# Editing a minibinder against a Microbacteriaceae metal-binding protein

The target is a metal-binding protein from Microbacteriaceae, or possibly one domain of it.

Target sequence: MADKNPYLINVRDLLRQPGEQRERDLVFDNPEKLGEGLAWVPVGREISIHLRLEVIHEGILISGEVSTVADAQSARTLTDFELPLEVDFQELFAYPSEDPFDYEVQGDHVDLEQVVRDAVVLSLPFQPEMPGEPEEVELADGITLVLADDEAEAPLDERWAALGQLREQTDVPREER

Starting binder sequence: SREMFEALYEIVRDYRRNGNDSFRFKRLLLRFYRRYRRNFDDRDEILEFIREFLSKYFSERDVEEFIFNLAAAVSR

Computed backbone of the complex, before any changes:
Amino acid sequence: MADKNPYLINVRDLLRQPGEQRERDLVFDNPEKLGEGLAWVPVGREISIHLRLEVIHEGILISGEVSTVADAQSARTLTDFELPLEVDFQELFAYPSEDPFDYEVQGDHVDLEQVVRDAVVLSLPFQPEMPGEPEEVELADGITLVLADDEAEAPLDERWAALGQLREQTDVPREER
Amino acid sequence: SREMFEALYEIVRDYRRNGNDSFRFKRLLLRFYRRYRRNFDDRDEILEFIREFLSKYFSERDVEEFIFNLAAAVSR
Repeated sequence: MADKNPYLINVRDLLRQPGEQRERDLVFDNPEKLGEGLAWVPVGREISIHLRLEVIHEGILISGEVSTVADAQSARTLTDFELPLEVDFQELFAYPSEDPFDYEVQGDHVDLEQVVRDAVVLSLPFQPEMPGEPEEVELADGITLVLADDEAEAPLDERWAALGQLREQTDVPREER
Repeated sequence: SREMFEALYEIVRDYRRNGNDSFRFKRLLLRFYRRYRRNFDDRDEILEFIREFLSKYFSERDVEEFIFNLAAAVSR
């Protein structure tokens, strides 16, 4: 409940001291599910973050290395598995100013929730694949050669040509809207 | 608006200049979403705006992945 926001870091000893640097380690249980698709980090899963904080004129530059484990379901086989996650972020937590910044220092604290959530969720695969799964799917289905037919892997230049022909169909790179 | 189109265009150019770094690209799309979200009536409108723009430069498969990650990130 008011069990403290585990993402909240006291930075009072660093405020407005350009050149100061600090390292911190955070370990806590994930308070809110991260992810909505076939991979997610459940509530209660441990999250570990190694932080480097560097004070610059505009605020505090925070680099983090986030480690946790997602639950995942293979999009190919529907098998459940665990997916270790290692993601990095680096963001400026700016001192309050007239300019809009994505992240701001809040009093004597910085709140890492948004940046960590973004980093983790953006790293989750849209279609998870369990490590070691054979690409063979067709072997499992008994239909093997139909898929490998001739992807002759479309001629190397086709990607460029498709781009041009797509424009020709749609016409406008500078849509105004 | 023109400003929004220019911002998205620069995000696509950044992607190409930085070796097609998908994580950086998705992060920039998320910043775009949050900066301009209030210019739209709801989240589906801005996501569709982004989808339509990206469809001009990326395959349908790639666009679907980018939009999925973005939608998941802004879902709370």

All structures and binding effects described here are computed, not measured.

## Phe5Arg/Arg27Val

Problem: In the starting binder, our first reference, Phe5 has no stable target contact, while Arg27 forms a salt bridge with the target's Glu91 and rests against Leu122. Is Phe5Arg/Arg27Val predicted to bind better, worse or about the same?

Solution: About the same, so the reference stays. Val27 only grazes Leu122, but the pose shifts and the binder's Phe23 reaches the target's Val87. The lost salt bridge seems dispensable here.

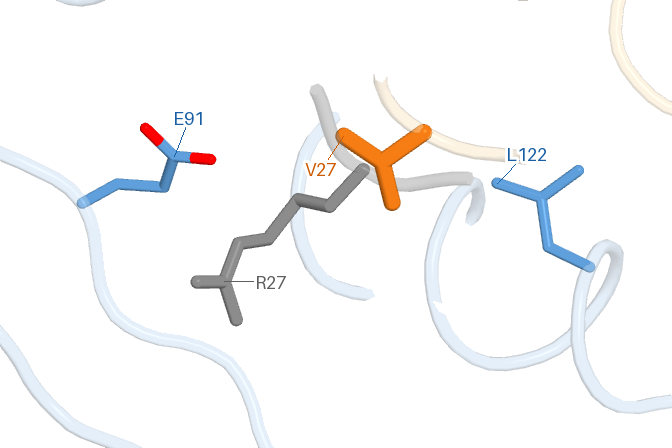
Arg27Val beside the target's Glu91 and Leu122, with the old side chain gray, the new one orange and target residues blue. Here and below, any dashes link polar atoms that lie close in one sampled model; only those that persist from model to model count as bonds in the text.

## Phe23Tyr/Asn69Gln/Ser75His/Arg76Gly

Problem: The binder's Phe23 packs against the target's Ala119 and Leu122. Asn69 hydrogen-bonds to the target's Leu124 backbone, and Ser75 to its Glu36. Arg76 pairs with the target's Glu32 and Glu113 but lies against its positive Arg117. Do these edits make the binder less effective?

Solution: No, it is predicted to be about equally effective, and the reference stands. Tyr23, His75 and Gly76 hardly reach the target, but Gln69 bonds to the target backbone at Leu122 and Leu124. The binder's Lys26 and Glu65 also gain backbone hydrogen bonds, perhaps offsetting the losses.

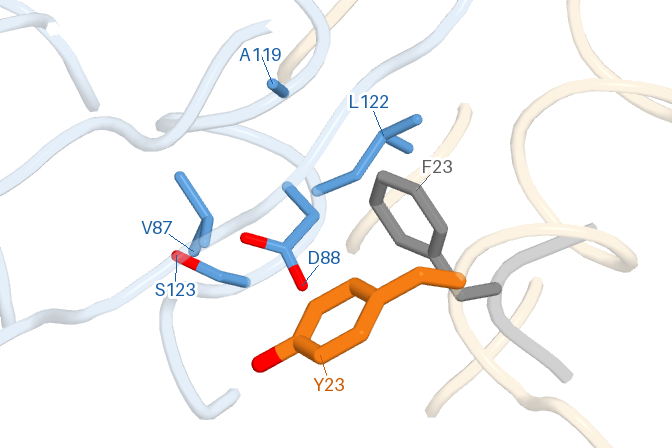
Phe23Tyr near the target's Val87, Ala119 and Leu122.

## Phe5Tyr/Lys26Met/Arg34Tyr/Asn69Asp

Problem: The binder's Phe5 lies outside the interface, Lys26 leans on the target's Leu122, and Asn69 bonds to its Leu124 backbone. Arg34, on binder helix 2, packs against the target's Gln114 and pairs with Asp118. Would these edits disrupt binding?

Solution: Yes, predicted binding is severely disrupted, with no reliable pose, and the variant is dropped. Tyrosine cannot form Arg34's salt bridge, and aspartate lacks Asn69's hydrogen-bond donor. Either loss could contribute.

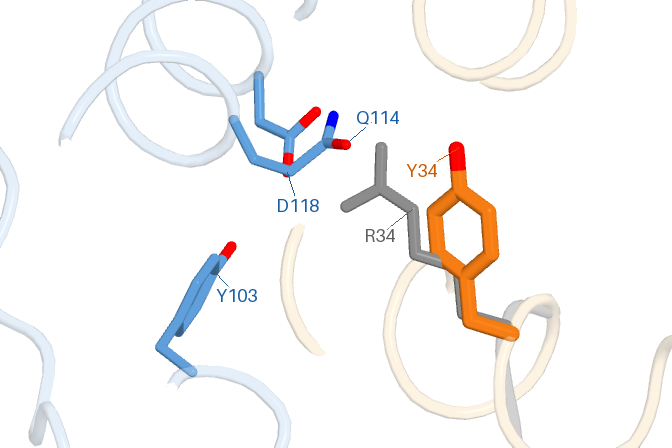
Arg34Tyr overlaid on the reference pose, near the target's Tyr103, Gln114 and Asp118.

## Lys56Gln/Phe68Met

Problem: The binder's Lys56 brushes the target's Val172 and Pro173. Phe68, on binder helix 4, packs against the target's loop residues Gly37 and Phe126. Will the target be bound less tightly after Lys56Gln/Phe68Met?

Solution: Yes, less tightly by prediction, so we keep the reference. The pose is too uncertain to read contacts from, but flexible methionine may be a poor substitute for a flat ring.

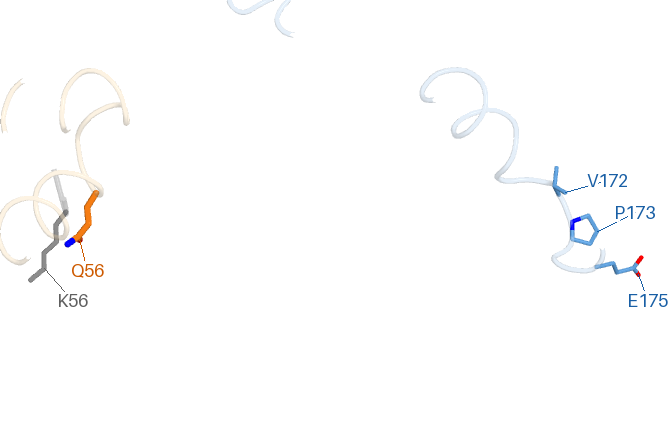
Lys56Gln near the target's Val172, Pro173 and Glu175.

## Phe68Ile/Ser75Lys

Problem: The binder's Phe68 sits against the target's Gly37 and Phe126, and Ser75 hydrogen-bonds to the target's Glu36. Should Phe68Ile/Ser75Lys bind worse than the reference?

Solution: Yes, it is predicted to bind far worse, without a trustworthy pose, and is set aside. Replacing Ser75 was tolerated earlier, so suspicion falls on branched Ile68, though Lys75 is not cleared.

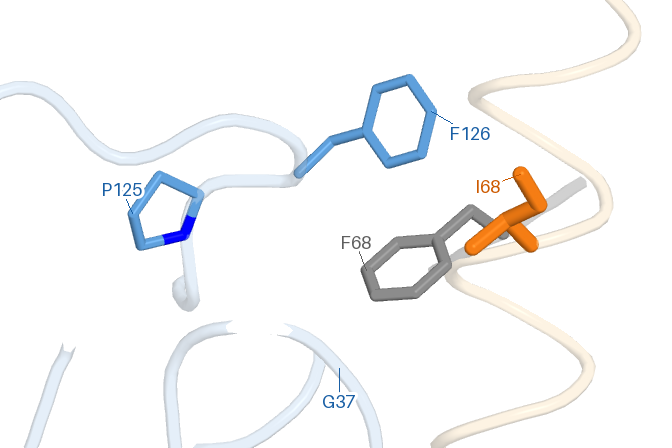
Phe68Ile beside the target's Gly37, Pro125 and Phe126.

## Phe23Met/Glu64Ala

Problem: The binder's Phe23 lies on the target's helical Ala119 and Leu122, and Glu64 lies on the target's Phe126. Is Phe23Met/Glu64Ala expected to be better, worse or the same?

Solution: Far better, and it becomes the reference. Met23 packs against the target's Leu122 and Ser123, while Ala64 just skims Phe126. As the pose shifts, the binder's Lys26 bonds to the Leu122 backbone, and Arg76 loses the target's Glu32 and its packing on Arg117. Methionine may fit the helix surface better, and alanine removes a charge beside a nonpolar ring. Their shares cannot be separated.

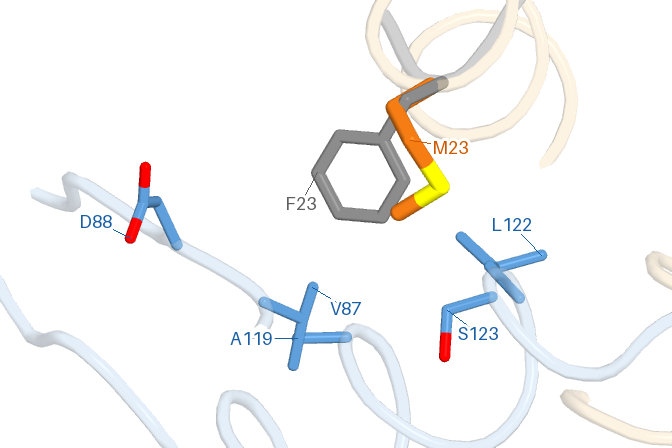
Phe23Met near the target's Ala119, Leu122 and Ser123.

## Glu65Met/Ala73Ser

Problem: The binder's Glu65 rests on the target's Phe126, and Ala73 on its Leu122. Does Glu65Met/Ala73Ser make the binder less effective?

Solution: Yes, far less effective in the prediction, so it is discarded. Met65 still packs against Phe126, while Ser73 only brushes the target's Asp118, Val121 and Leu122. A hydroxyl may be unwelcome beside these largely nonpolar residues, but the contacts hardly explain so large a loss.

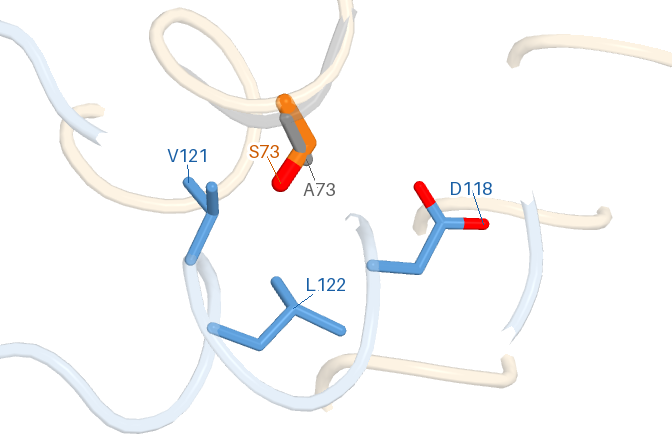
Ala73Ser near the target's Asp118, Val121 and Leu122.

## Arg13Glu/Glu65Gln

Problem: The binder's Arg13, on helix 1, has no lasting target contact, and Glu65 packs against the target's Phe126. Would Arg13Glu/Glu65Gln disrupt binding?

Solution: No, it enhances predicted binding and becomes the reference. Glu13 stays out of contact. Gln65 hydrogen-bonds to the target backbone at Leu124 and Phe126 and packs against Pro125 and Phe126. The pose shifts, and the binder's Asn69 adds a bond to the target's Leu122 backbone. Unlike glutamate, glutamine can both donate and accept hydrogen bonds, which probably suits this exposed loop.

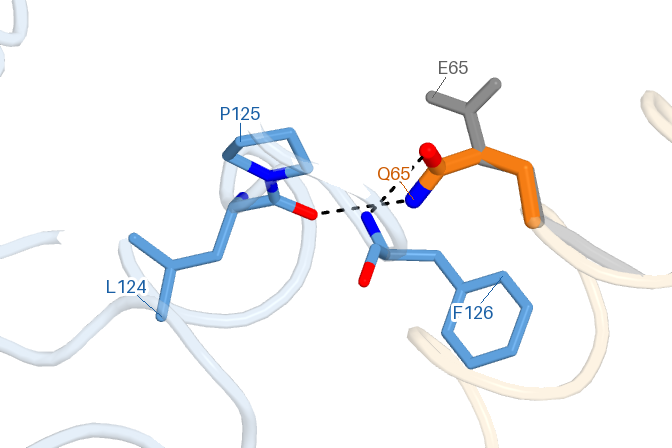
Glu65Gln beside the target's Leu124, Pro125 and Phe126, with the old binder overlaid on the new pose.

## Phe25Ile/Lys56Gln/Ala71Ser/Arg76Gln

Problem: The binder's Phe25, Lys56 and Ala71 make no steady target contacts in this reference. Terminal Arg76 pairs with the target's Glu113 but presses against Arg117. Will the target be bound less tightly after these edits?

Solution: No, more tightly by prediction, and all four edits carry forward into a new reference. The pose is different, with Gln76 grazing Arg117 and the other edited residues still out of contact. Relieving charge repulsion may help, although indirect effects could matter as much. Tolerance of Gln56 here also points to Met68 as the earlier problem.

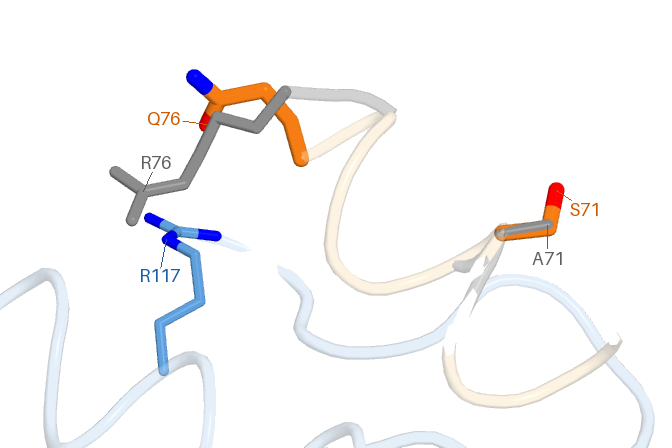
Arg76Gln and Ala71Ser with the target's Arg117, the old binder overlaid on the new pose.

## Phe5Glu/Phe58Val

Problem: Neither the binder's Phe5 nor its loop residue Phe58 consistently touches the target. Should Phe5Glu/Phe58Val bind worse than the reference?

Solution: No, it is predicted to bind about the same, and the reference stays. The pose shifts, but neither replacement engages the target, which likely explains the indifference.

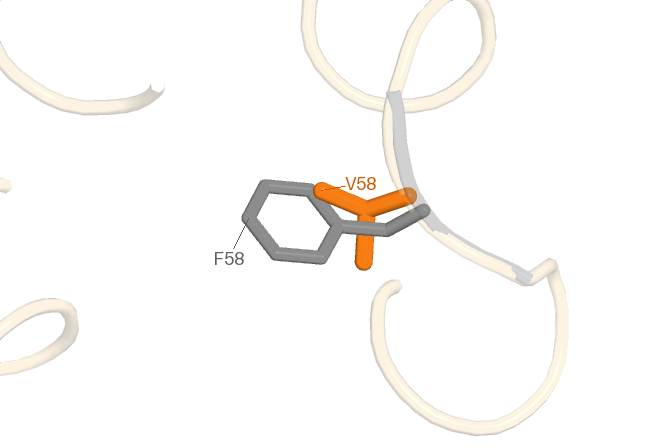
Phe58Val, with no target residue close enough to draw.

## Leu30Asn/Arg34Lys/Arg61Met/Leu70Gln

Problem: The binder's Leu30 packs against the target's Asp118, which also pairs with binder Arg34. Arg61 rests on the target's Arg174, and Leu70 brushes its Leu122. Is this variant's predicted binding better, worse or the same?

Solution: Far worse, with no dependable pose, so it is dropped. Lysine keeps the charge but lacks arginine's flat, forked tip, and replacing both leucines with polar residues may weaken the binder's own packing. No single edit can be blamed.

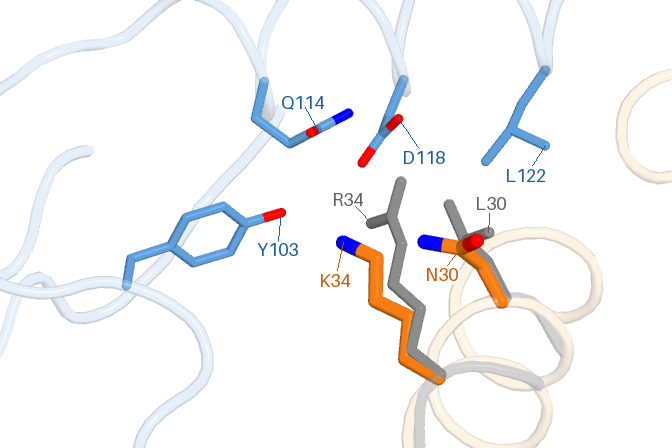
Arg34Lys and Leu30Asn overlaid on the reference pose, near the target's Gln114, Asp118 and Leu122.

## Arg34His/Ala73Met

Problem: The binder's Arg34 contacts the target's Gln114 and Asp118, while Ala73 lightly touches the target's Asp118, Val121 and Leu122. Does Arg34His/Ala73Met make the binder less effective?

Solution: Yes, it is computed to be far less effective, with no convincing pose, and the reference holds. Histidine is shorter and mostly neutral, so it probably loses the salt bridge, and methionine may crowd the target's helix.

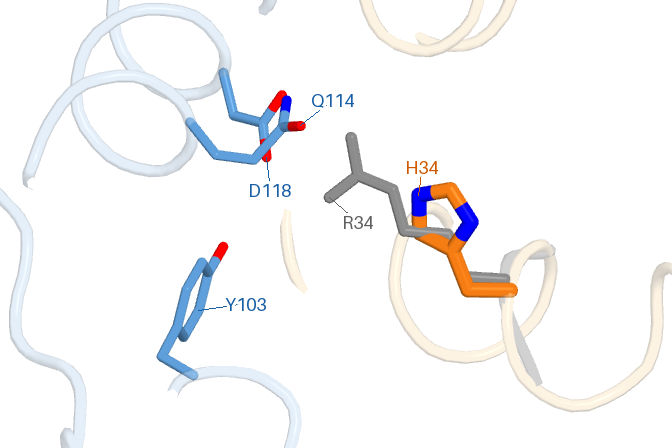
Arg34His overlaid on the reference pose, near the target's Tyr103, Gln114 and Asp118.

## Arg31Asp/Phe68Gln

Problem: The binder's Arg31 forms salt bridges with the target's Glu91 and Asp102, and Phe68 covers the target's Gly37 and Phe126. Would Arg31Asp/Phe68Gln disrupt binding?

Solution: Yes, predicted binding is badly disrupted, and the variant is discarded. In a different pose, Asp31 sits near the equally negative Asp102, while Gln68 keeps Phe126 but loses Gly37. Both the reversed charge and the missing ring probably hurt.

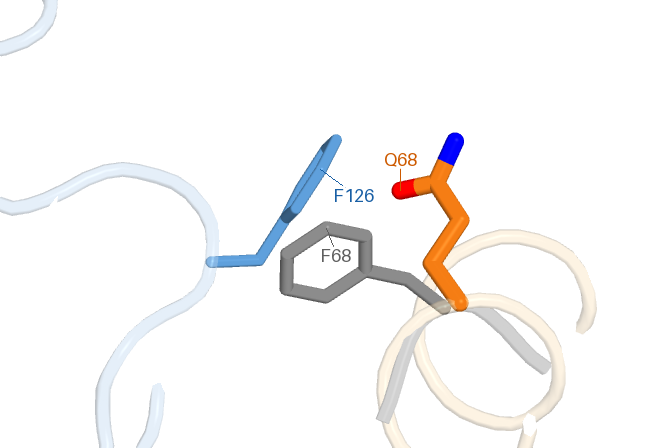
Phe68Gln beside the target's Phe126, with the old binder overlaid on the new pose.

## Asp42Ser/Phe68His

Problem: The binder's loop residue Asp42 has no stable target contact, and Phe68 packs against the target's Gly37 and Phe126. Will the target be bound less tightly after Asp42Ser/Phe68His?

Solution: No, about equally tightly by prediction, so the reference remains. His68 packs against Phe126 and bonds to the target's Glu36 backbone, and the binder's Ala72 also reaches Glu36. Variants with methionine, isoleucine or glutamine here all lost ground, suggesting that an aromatic ring matters.

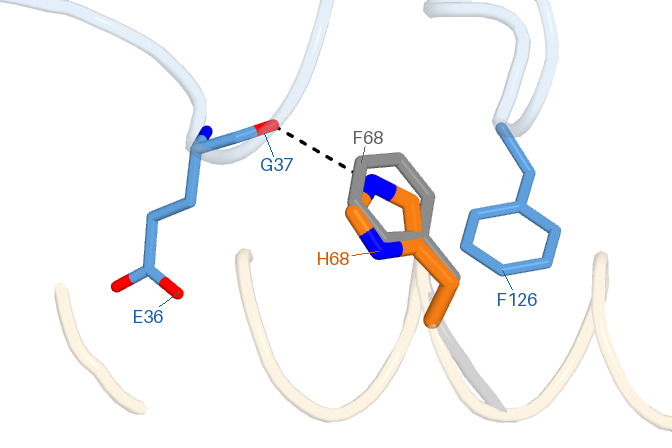
Phe68His beside the target's Glu36, Gly37 and Phe126, with the old binder overlaid on the new pose.

## Met23Phe/Leu30Asn

Problem: The binder's Met23 packs against the target's Leu122 and Ser123, and Leu30 against its Asp118. Should Met23Phe/Leu30Asn bind worse than the reference?

Solution: Yes, far worse in the prediction, so it is not kept. Phe23 retains only Leu122, and Asn30 hydrogen-bonds to Asp118. The binder's Arg27 trades a bond to the target's Asp88 backbone for a Glu91 salt bridge. The new polar contacts apparently cannot replace the lost packing.

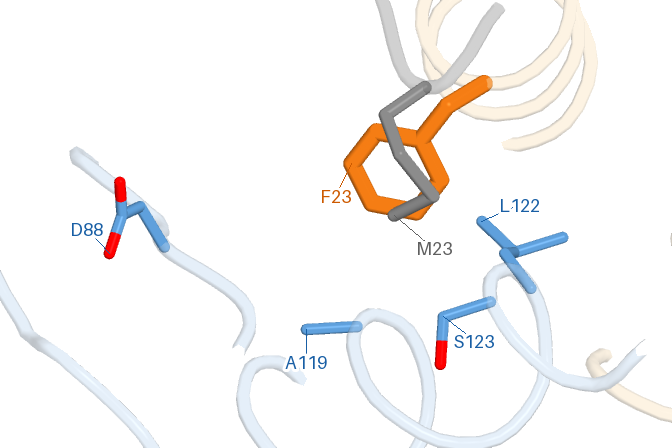
Met23Phe near the target's Asp88, Leu122 and Ser123.

## Met23Tyr/Ala64Glu

Problem: The binder's Met23 rests on the target's Leu122 and Ser123, and Ala64 now packs against its Phe126. Is Met23Tyr/Ala64Glu predicted to be better, worse or the same?

Solution: Worse, and the reference stays. Tyr23 packs against the target's Val87, Asp88, Ala119 and Leu122 and bonds to the Asp88 backbone, which binder Arg27 leaves for Glu91. Glu64 lies on Phe126. Despite the broader contact, restoring a ring at 23 and a charge at 64 seems to undo some of the earlier gain.

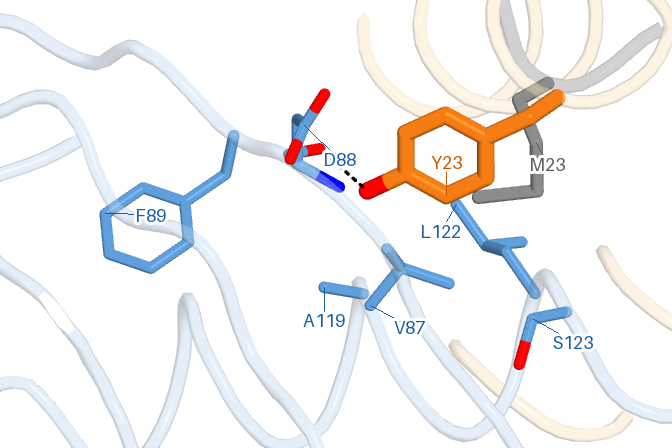
Met23Tyr among the target's Val87, Asp88, Ala119 and Leu122.

## Arg34Tyr/Gln76Leu

Problem: The binder's Arg34 packs against the target's Gln114 and pairs with Asp118, while Gln76 grazes the target's Arg117. Does Arg34Tyr/Gln76Leu make the binder less effective?

Solution: Yes, it is predicted to be less effective and is dropped. Tyr34 makes no lasting target contact, while Leu76 touches Arg117 as lightly as glutamine did. The lost Arg34 interactions are the likeliest cause.

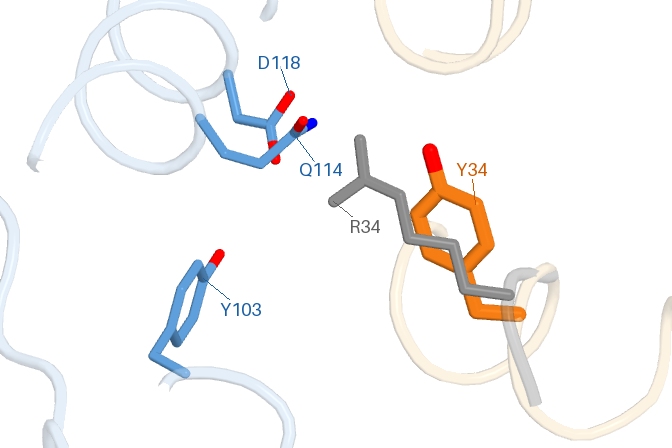
Arg34Tyr near the target's Tyr103, Gln114 and Asp118.

## The final design

The best design carries Arg13Glu/Phe23Met/Phe25Ile/Lys56Gln/Glu64Ala/Glu65Gln/Ala71Ser/Arg76Gln. It is predicted to bind far better than the starting binder, with a confidently modelled interface.

Final binder sequence: SREMFEALYEIVEDYRRNGNDSMRIKRLLLRFYRRYRRNFDDRDEILEFIREFLSQYFSERDVAQFIFNLSAAVSQ

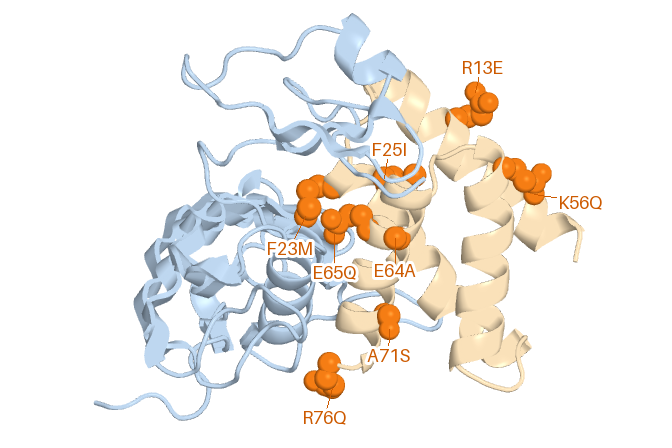
The final complex, with the target pale blue, the binder pale orange and the changed side chains as orange spheres.

## What this target wants from a binder

Binder helices 2 and 4 carry the predicted interface. Every variant combined edits, so preferences at individual positions are inferences.

On helix 2, the predictions favor flexible, nonpolar Met23 against the target's Leu122 and Ser123, with Lys26 bonding to the Leu122 backbone and Leu30 packing against Asp118. They favor arginine at 31 for the target's Glu91 and Asp102, and at 34 for its Asp118. Position 27 appears more forgiving.

On helix 4, they favor small Ala64 and an aromatic ring at 68, phenylalanine or histidine, against the target's Phe126. Neutral amides at 65 and 69 suit the target's backbone from Val121 to Phe126. Alanine is the safest choice at 73, and an uncharged residue at 76 may suit the target's Arg117.

The predictions argue against replacing the binder's Arg34, putting an acid at 31, making 30 polar or removing the ring at 68.